Designing a minibinder for a Spiroplasma glyoxalase-family protein

The target is a glyoxalase/fosfomycin resistance/dioxygenase domain-containing protein from Spiroplasma.

Target sequence: MQLEDNSKQYVIVELNIQNAKKAIKFYEKALGAEIIEVLTGEKLPINNPYSLILRNKIIHAKLNFKGTLIFISDKITPRANEKCSEVRCNRSTVSVCLSLDSEWEFERLFYNLAADGEITMPISNQYWGAKLGIVEDNFGVTWTLSYKNP

Starting binder: SPSRAERIRVRVETREEGGIVTRRYIFEYSDPDIRVRMELTITLDKNDPSKLSVELIVEVEATSNKEEAEEVLADMLNEVFLAIKKAYLQR

Modelled complex:
């Protein structure tokens, strides 16, 4: 699965998140995103126990959502913090916004992203005729989904 | 009040010979109780970008403060990952 160069983007969202391997599978199911490329740390030589940590980590992954590339990479955390969801709780000043043309798709993707996550703004009708909802998924990524009748 | 990542020193050497590019990174962190050094060598063949090789050597000495040593290692490994990712994307 390779993306041709005519899909160039000037701005690409890169998600630097804990447990990126599970996140990639989650986004494939939740968004219907296509996995284009995955590079893991399994090619790193093992010369001490600290390099073993990297073997199952995602160095770089490319996903395709409706012709738009999304990058994902693992954030390496200290072993003492692996049990903590602090990465998930650290609110970002950036939200990934999805503007969808189908009410069915809008609702489906919203609740798919919310699985094991937290709905921070339930789906609601806005004064100007749009529907909007905000969810933080289980990997700490904030998604803003919107739908507006043409 | 410099962050831990700002206290990691990095030196980079680049050598290109016959279409093969070798970059050698030396990451160092040192304070009285903790010494961490990582040597990352990335080799890329411009004629075969699928041949990207990586070697990593890690040296750690910690007389105390094991938790801080683990945090230094994690920060330094994130820098190693960034260097590998940059090489991968630029190949």
């Amino acid at each position: 699965m390779q993306l041709e160069d005519n899909s160039k983007q000037y701005v690409i969202v890169e998600l630097n998140i804990q447990n990126a391997k599970k996140a990639i599978k989650f986004y494939e199911k939740a968004l219907g995103a296509e996995i284009i490329e995955v590079l893991t740390g399994e090619k790193l030589p093992i010369n001490n126990p600290y390099s073993l940590i990297l073997r199952n980590k995602i160095i770089h992954a490319k996903l395709n959502f409706k012709g738009t590339l999304i990058f994902i990479s693992d954030k390496i955390t200290p072993r003492a913090n692996e049990k903590c969801s602090e990465v998930r709780c650290n609110r970002s000043t950036v939200s990934v916004c999805l503007s969808l043309d189908s009410e069915w798709e809008f609702e489906r993707l919203f609740y798919n992203l919310a699985a094991d996550g937290e709905i921070t703004m339930p789906i609601s009708n806005q004064y100007w005729g749009a529907k909007l909802g905000i969810v933080e998924d289980n990997f700490g990524v904030t998604w803003t989904l919107s739908y507006k009748n043409p | 009040s410099p962050s831990r990542a700002e206290r990691i020193r990095v030196r980079v050497e680049t050598r290109e010979e016959g279409g093969i590019v070798t970059r050698r990174y030396i990451f160092e962190y040192s304070d009285p109780d903790i010494r961490v050094r990582m040597e990352l060598t990335i080799t890329l063949d411009k004629n075969d970008p699928s041949k990207l090789s990586v070697e990593l050597i890690v040296e750690v000495e910690a007389t105390s403060n094991k938790e801080e040593a683990e945090e230094v290692l994690a920060d330094m490994l994130n820098e190693v990952f960034l260097a590998i990712k940059k090489a991968y994307l630029q190949r």

All structures and binding effects here are computed predictions, not measurements.

Problem: Round 1 makes the binder swaps E55K, F81G, K85E and L89E. F81 nestles against target L54, K57, I58, I59 and I76, K85 salt-bridges target E14, and E55 and L89 touch target P45 and H60. Where does the variant land relative to the parent sequence, the best design so far?

Solution: Below it in predicted binding, with no reliable placement on the target. Removing a large hydrophobic side chain and setting like charges together could both hurt.

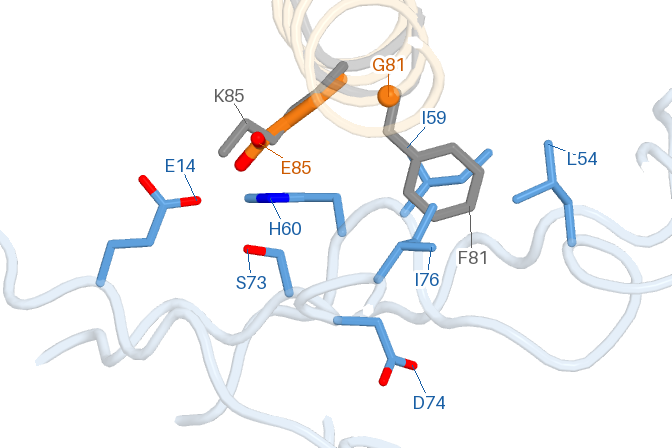
F81G and K85E overlaid on the parent's pose near target E14, L54 and I59, with old side chains gray, new ones orange and target residues blue. Only one of the repeated predictions is pictured each time, with dashes for its possible hydrogen bonds; the discussion ignores those that don't recur across predictions.

Problem: Round 2 tries F27Y, at a strand position without steady target contact. Does the variant lose affinity?

Solution: No, predicted affinity is about the same, and the parent stays. The tyrosine also lies outside the interface.

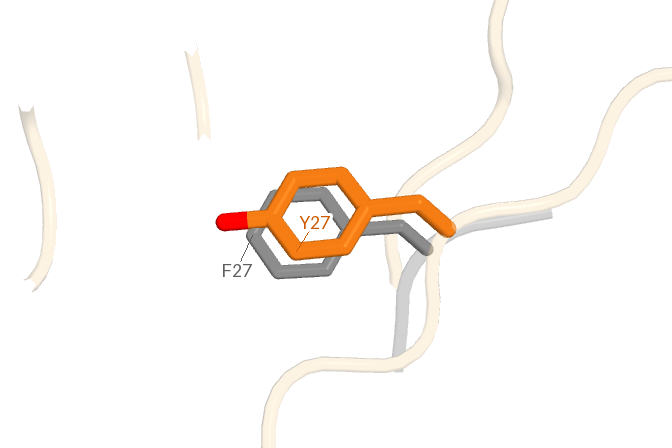
F27Y, with no target residue close enough to draw.

Problem: Round 3 combines L56H, V58A, L77K and I84N. The old residues meet target N47 (backbone to it), N48, L54 and I59, respectively. How would this change the interaction?

Solution: It is predicted to weaken, and the binding position becomes uncertain. Stripping hydrophobic surface from both strand and helix is a plausible cause.

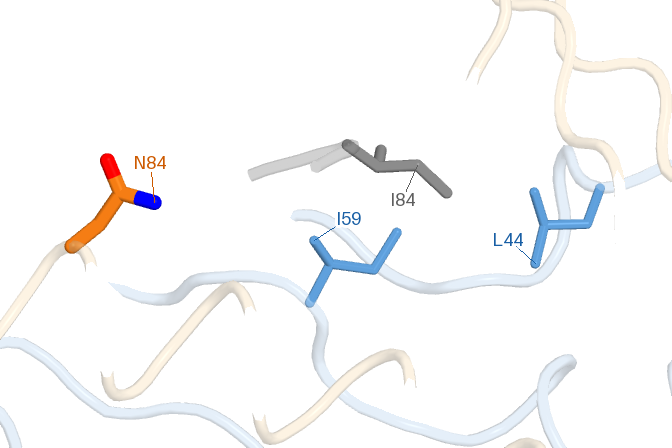
I84N overlaid on the parent's pose near target L44 and I59.

Problem: Round 4 tests F81H alone, in the site lined by target L54, I59 and I76. What is the impact on binding strength?

Solution: Predicted strength decreases, and no dependable pose emerges. Histidine keeps a ring but is probably too polar for these greasy neighbors.

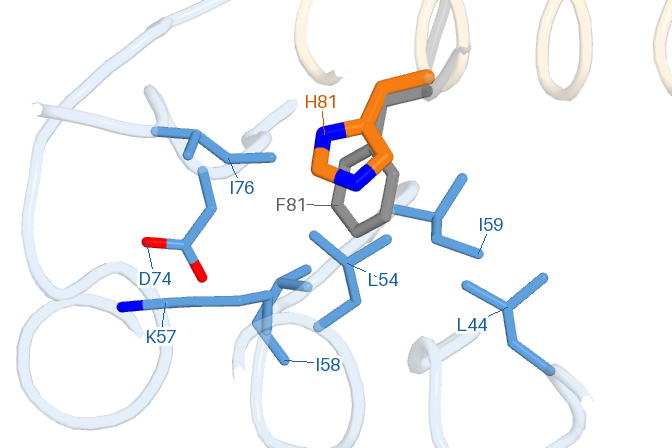
F81H overlaid on the parent's pose among target L54, I59 and I76.

Problem: Round 5 makes V58H, where valine rests against target N48. Is the target bound more firmly?

Solution: No, about as firmly in the model, so the parent stays. Histidine hydrogen-bonds to target N48 and reaches Y50, but the pose shifts and contacts with target T77 and P78 are lost, perhaps cancelling the gain.

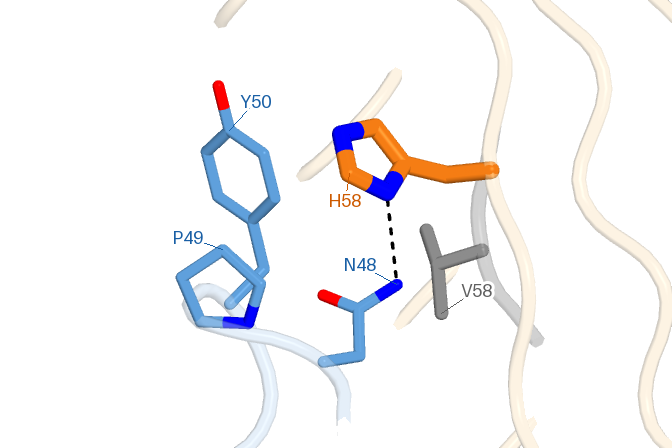
V58H beside target N48, P49 and Y50.

Problem: Round 6 brings E71D, L73M and N78V. E71 touches target P78, L73 touches target Y50, and N78 hydrogen-bonds to the backbone of target I76. Would you expect the hold to loosen?

Solution: No, the predicted hold is roughly unchanged, and the parent stays. D71 salt-bridges target R79, M73 keeps the old contact, and V78 trades its hydrogen bond for nonpolar contact. These may balance out.

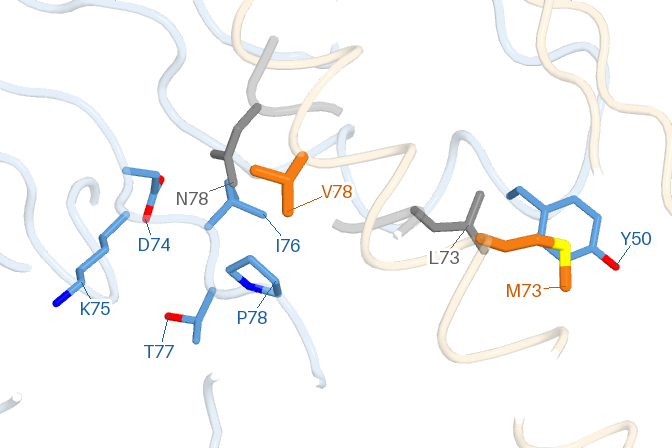
N78V and L73M near target Y50, I76 and P78.

Problem: Round 7 makes A62V, E71F and L73E. A62 has no steady partner, while E71 and L73 lie against target P78 and Y50. Where does this variant land?

Solution: Far above the parent in predicted binding, and it becomes the parent sequence. F71 covers target P78 and N81, E73 hydrogen-bonds to target Y50, and V62 stays uninvolved. Binder L77 also reaches that tyrosine. Aromatic rings suit proline, and carboxylates suit a tyrosine hydroxyl, but no swap can be credited alone.

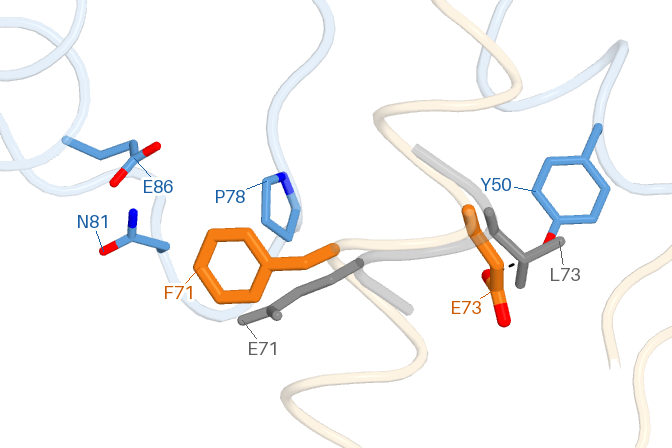
E71F and L73E near target Y50, P78 and N81.

Problem: Round 8 tries L56F, I57L, E70I and L89V. L56 bonds through its backbone to target N48, which I57 grazes. E70 salt-bridges target R79 and bonds to the A80 backbone, and L89 touches target H60. Is affinity lost?

Solution: Yes, predicted affinity falls. F56 keeps its bond and adds target Y50 and L54, but the other swapped positions disengage, which may outweigh that gain.

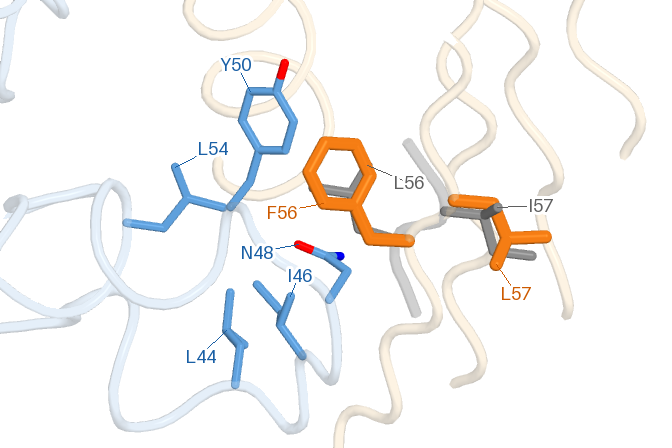
L56F and I57L near target N48, Y50 and L54.

Problem: Round 9 combines E73I, N78R, Y88H and L89F. E73, N78 and Y88 hydrogen-bond to target Y50, I76 and E37, respectively, and L89 meets target H60. How would the interaction change?

Solution: It is expected to weaken. I73 touches target Y50 but cannot hydrogen-bond to it. R78 and H88 keep their bonds with less surrounding contact, and F89 retains target H60. The missing bond and thinner packing are both suspects.

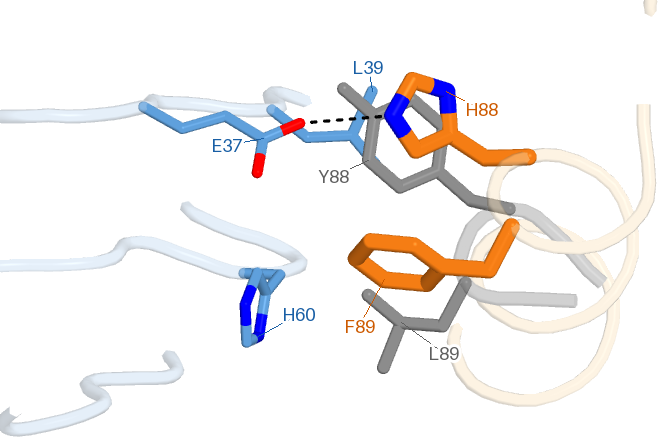
Y88H and L89F near target E37, L39 and H60.

Problem: Round 10 tests V58L, where valine now leans on target Y50. What happens to binding strength?

Solution: It decreases in the prediction. Leucine still meets the tyrosine, but binder L77 loses it and binder F81 loses target I58. Leucine's shape may disturb the nearby helix packing.

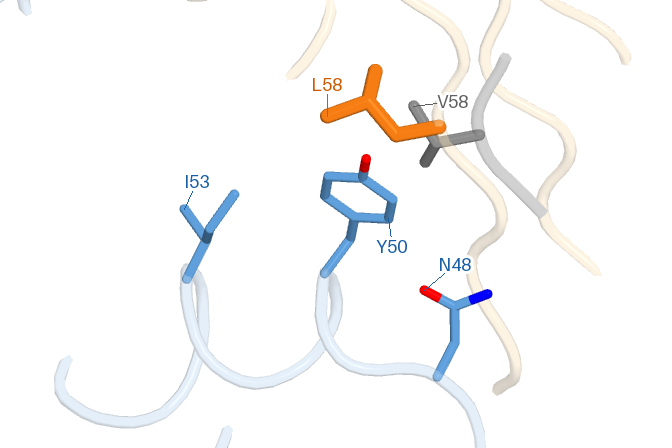
V58L near target N48, Y50 and I53.

Problem: Round 11 makes L77W, replacing a leucine that spans target Y50, L54 and I76. Does this leave the target bound more firmly?

Solution: No, less firmly, by prediction. Tryptophan gives up target Y50, and binder V54 parts from target L44. The large ring probably fits this space poorly.

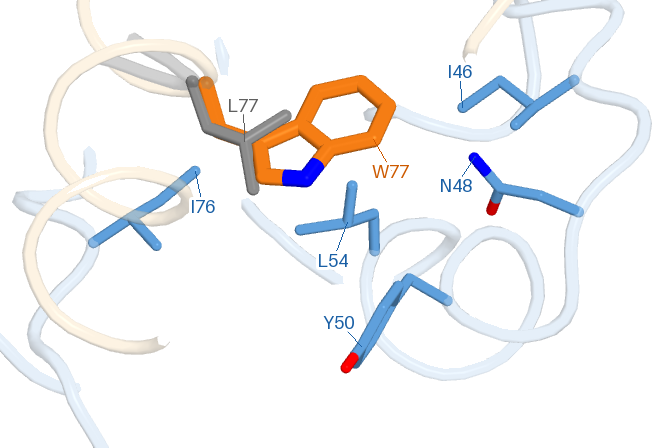
L77W among target Y50, L54 and I76.

Problem: Round 12 tries F81M, replacing the ring that contacts target L54, K57, I58, I59 and I76. Would you expect a looser hold?

Solution: No, the modelled hold tightens, and this becomes the parent sequence. Methionine exchanges target I58 for D74 and keeps the rest, while binder V60 and E73 settle against target Y50. A flexible side chain that stays hydrophobic, unlike histidine, seems to seat the helix better.

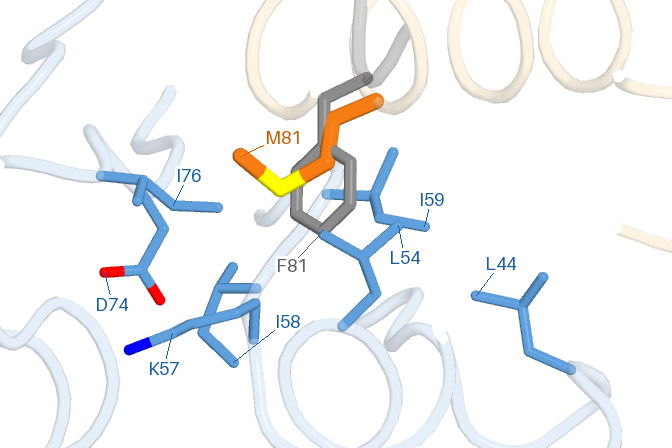
F81M among target L54, I59, D74 and I76.

Problem: Round 13 makes V58I, E73L and K85E. V58 touches target Y50, E73 hydrogen-bonds to it, and K85 pairs with target E14. Where does the variant land?

Solution: Far below the parent in predicted binding, with no trustworthy pose. Leucine cannot supply the hydrogen bond, and E85 likely repels target E14, though the effects are not separated.

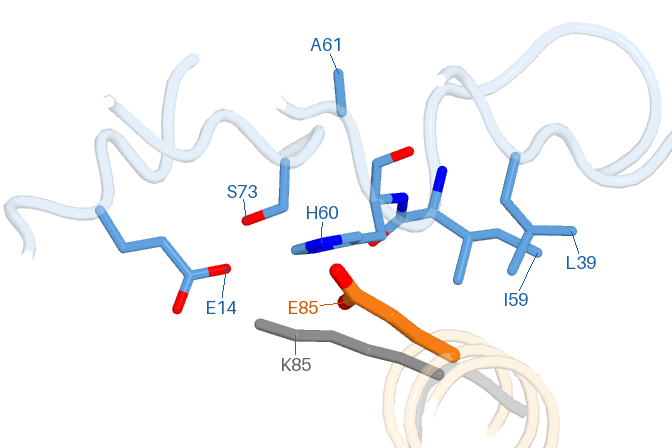
K85E overlaid on the parent's pose near target E14, I59 and H60.

Problem: Round 14 combines R23E, V60K, E79M and M81K. R23 and E79 lack steady partners, V60 touches target Y50, and M81 fills the site by target L54, I59 and I76. Does affinity drop?

Solution: Yes, computed affinity drops. K60 hydrogen-bonds to target Y50. K81 bonds to target N16 and the D74 backbone but abandons L54 and I76, suggesting that polar bonds do not repay the lost hydrophobic packing.

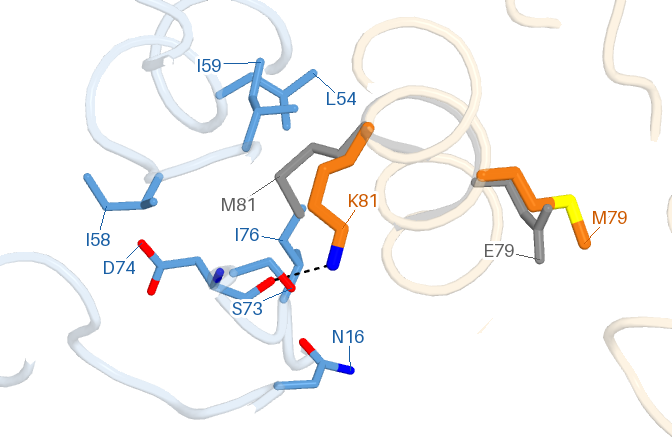
M81K and E79M near target N16, I59 and D74.

Problem: Round 15 brings V54Q, V58M, E70L and N78Y. V54 and V58 touch target L44 and Y50, E70 now only brushes the target loop around R79, and N78 bonds to the target I76 backbone. How would the interaction change?

Solution: It is predicted to weaken greatly, with no convincing pose. Larger side chains may crowd the interface, but the culprit is unclear.

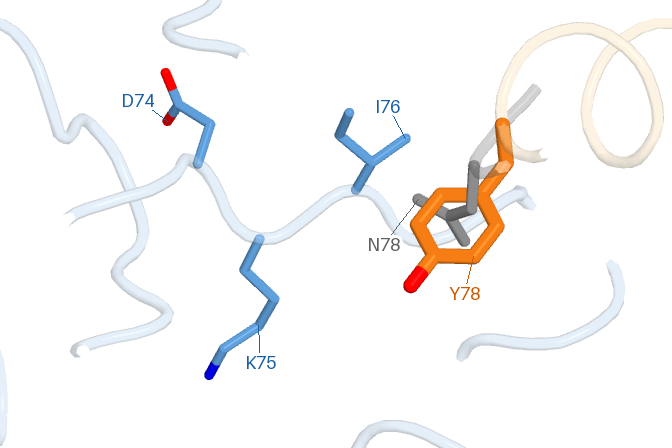
N78Y near target D74, K75 and I76.

Problem: Round 16 tries E70P, E73Q and N78S. E70 skims target P78, R79 and A80, while E73 and N78 hydrogen-bond to target Y50 and I76. What is the impact on binding strength?

Solution: Predicted strength decreases sharply. Q73 keeps its bond, but S78 only grazes target I76, and binder L77 loses that residue too. Serine may be too short, and proline may strain the helix.

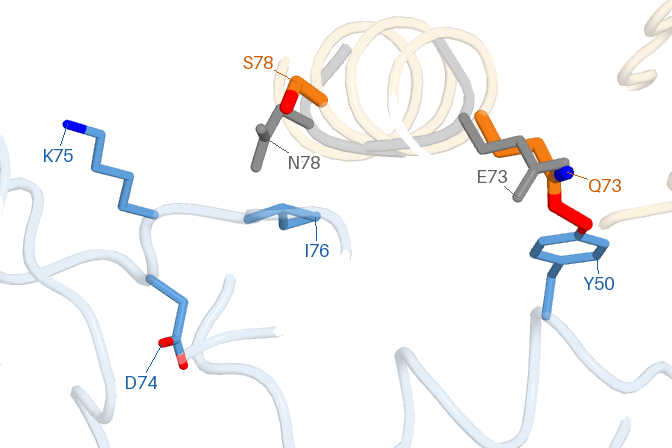
E73Q and N78S near target Y50 and I76.

Problem: Round 17 makes S1G, L52M, V54A and V60K. S1 has no steady partner, L52 bonds through its backbone to target K43, and V54 and V60 touch target L44 and Y50. Is the target held more firmly?

Solution: Yes, more firmly in the prediction, and the swaps are kept. K60 hydrogen-bonds to target Y50, and binder E55 engages target P45 and N47, while M52 lets go and A54 retains only light contact. The new bonds may help, but V60K also appears in the weaker round 14 variant and is never tested alone.

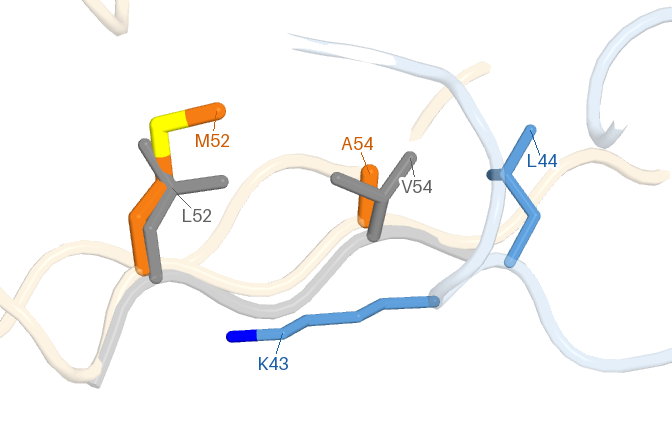
V54A and L52M near target K43 and L44.

The round 17 design is the best overall, with a confidently modelled interface and far better predicted binding than the start. It carries S1G, L52M, V54A, V60K, A62V, E71F, L73E and F81M.

Final binder: GPSRAERIRVRVETREEGGIVTRRYIFEYSDPDIRVRMELTITLDKNDPSKMSAELIVEKEVTSNKEEAEFVEADMLNEVMLAIKKAYLQR

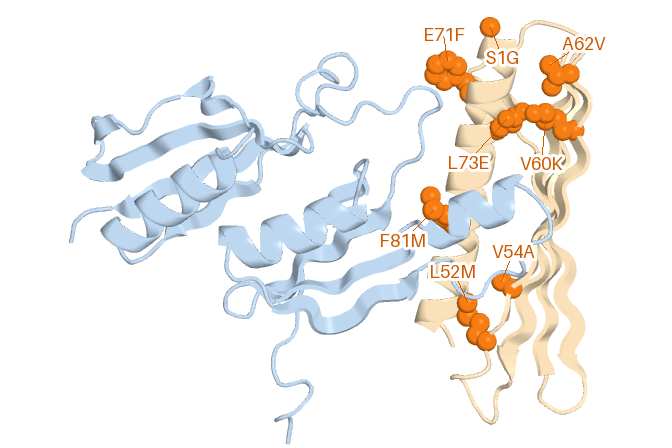
The final complex, with the target pale blue, the binder pale orange and side chains that differ from the start as orange spheres.

The predictions favor a binder helix that lays hydrophobic side chains on target L54, I59 and I76: leucine at 77, methionine at 81 and isoleucine at 84. Around target Y50, they favor compact V58 with hydrogen-bonding E73 and K60. The best design also rests binder F71 and A74 on target P78 and bonds the backbone of binder L56 to target N47 and N48. Binder N78 bonds to the target I76 backbone, binder K85 pairs with target E14, and binder Y88 bonds to target E37.

On the binder, the predictions argue against histidine at 81, tryptophan at 77 and leucine at 58. Less certainly, since these come only in combinations, they disfavor glycine or lysine at 81, glutamate at 85, serine or tyrosine at 78, and a return to nonpolar residues at 73.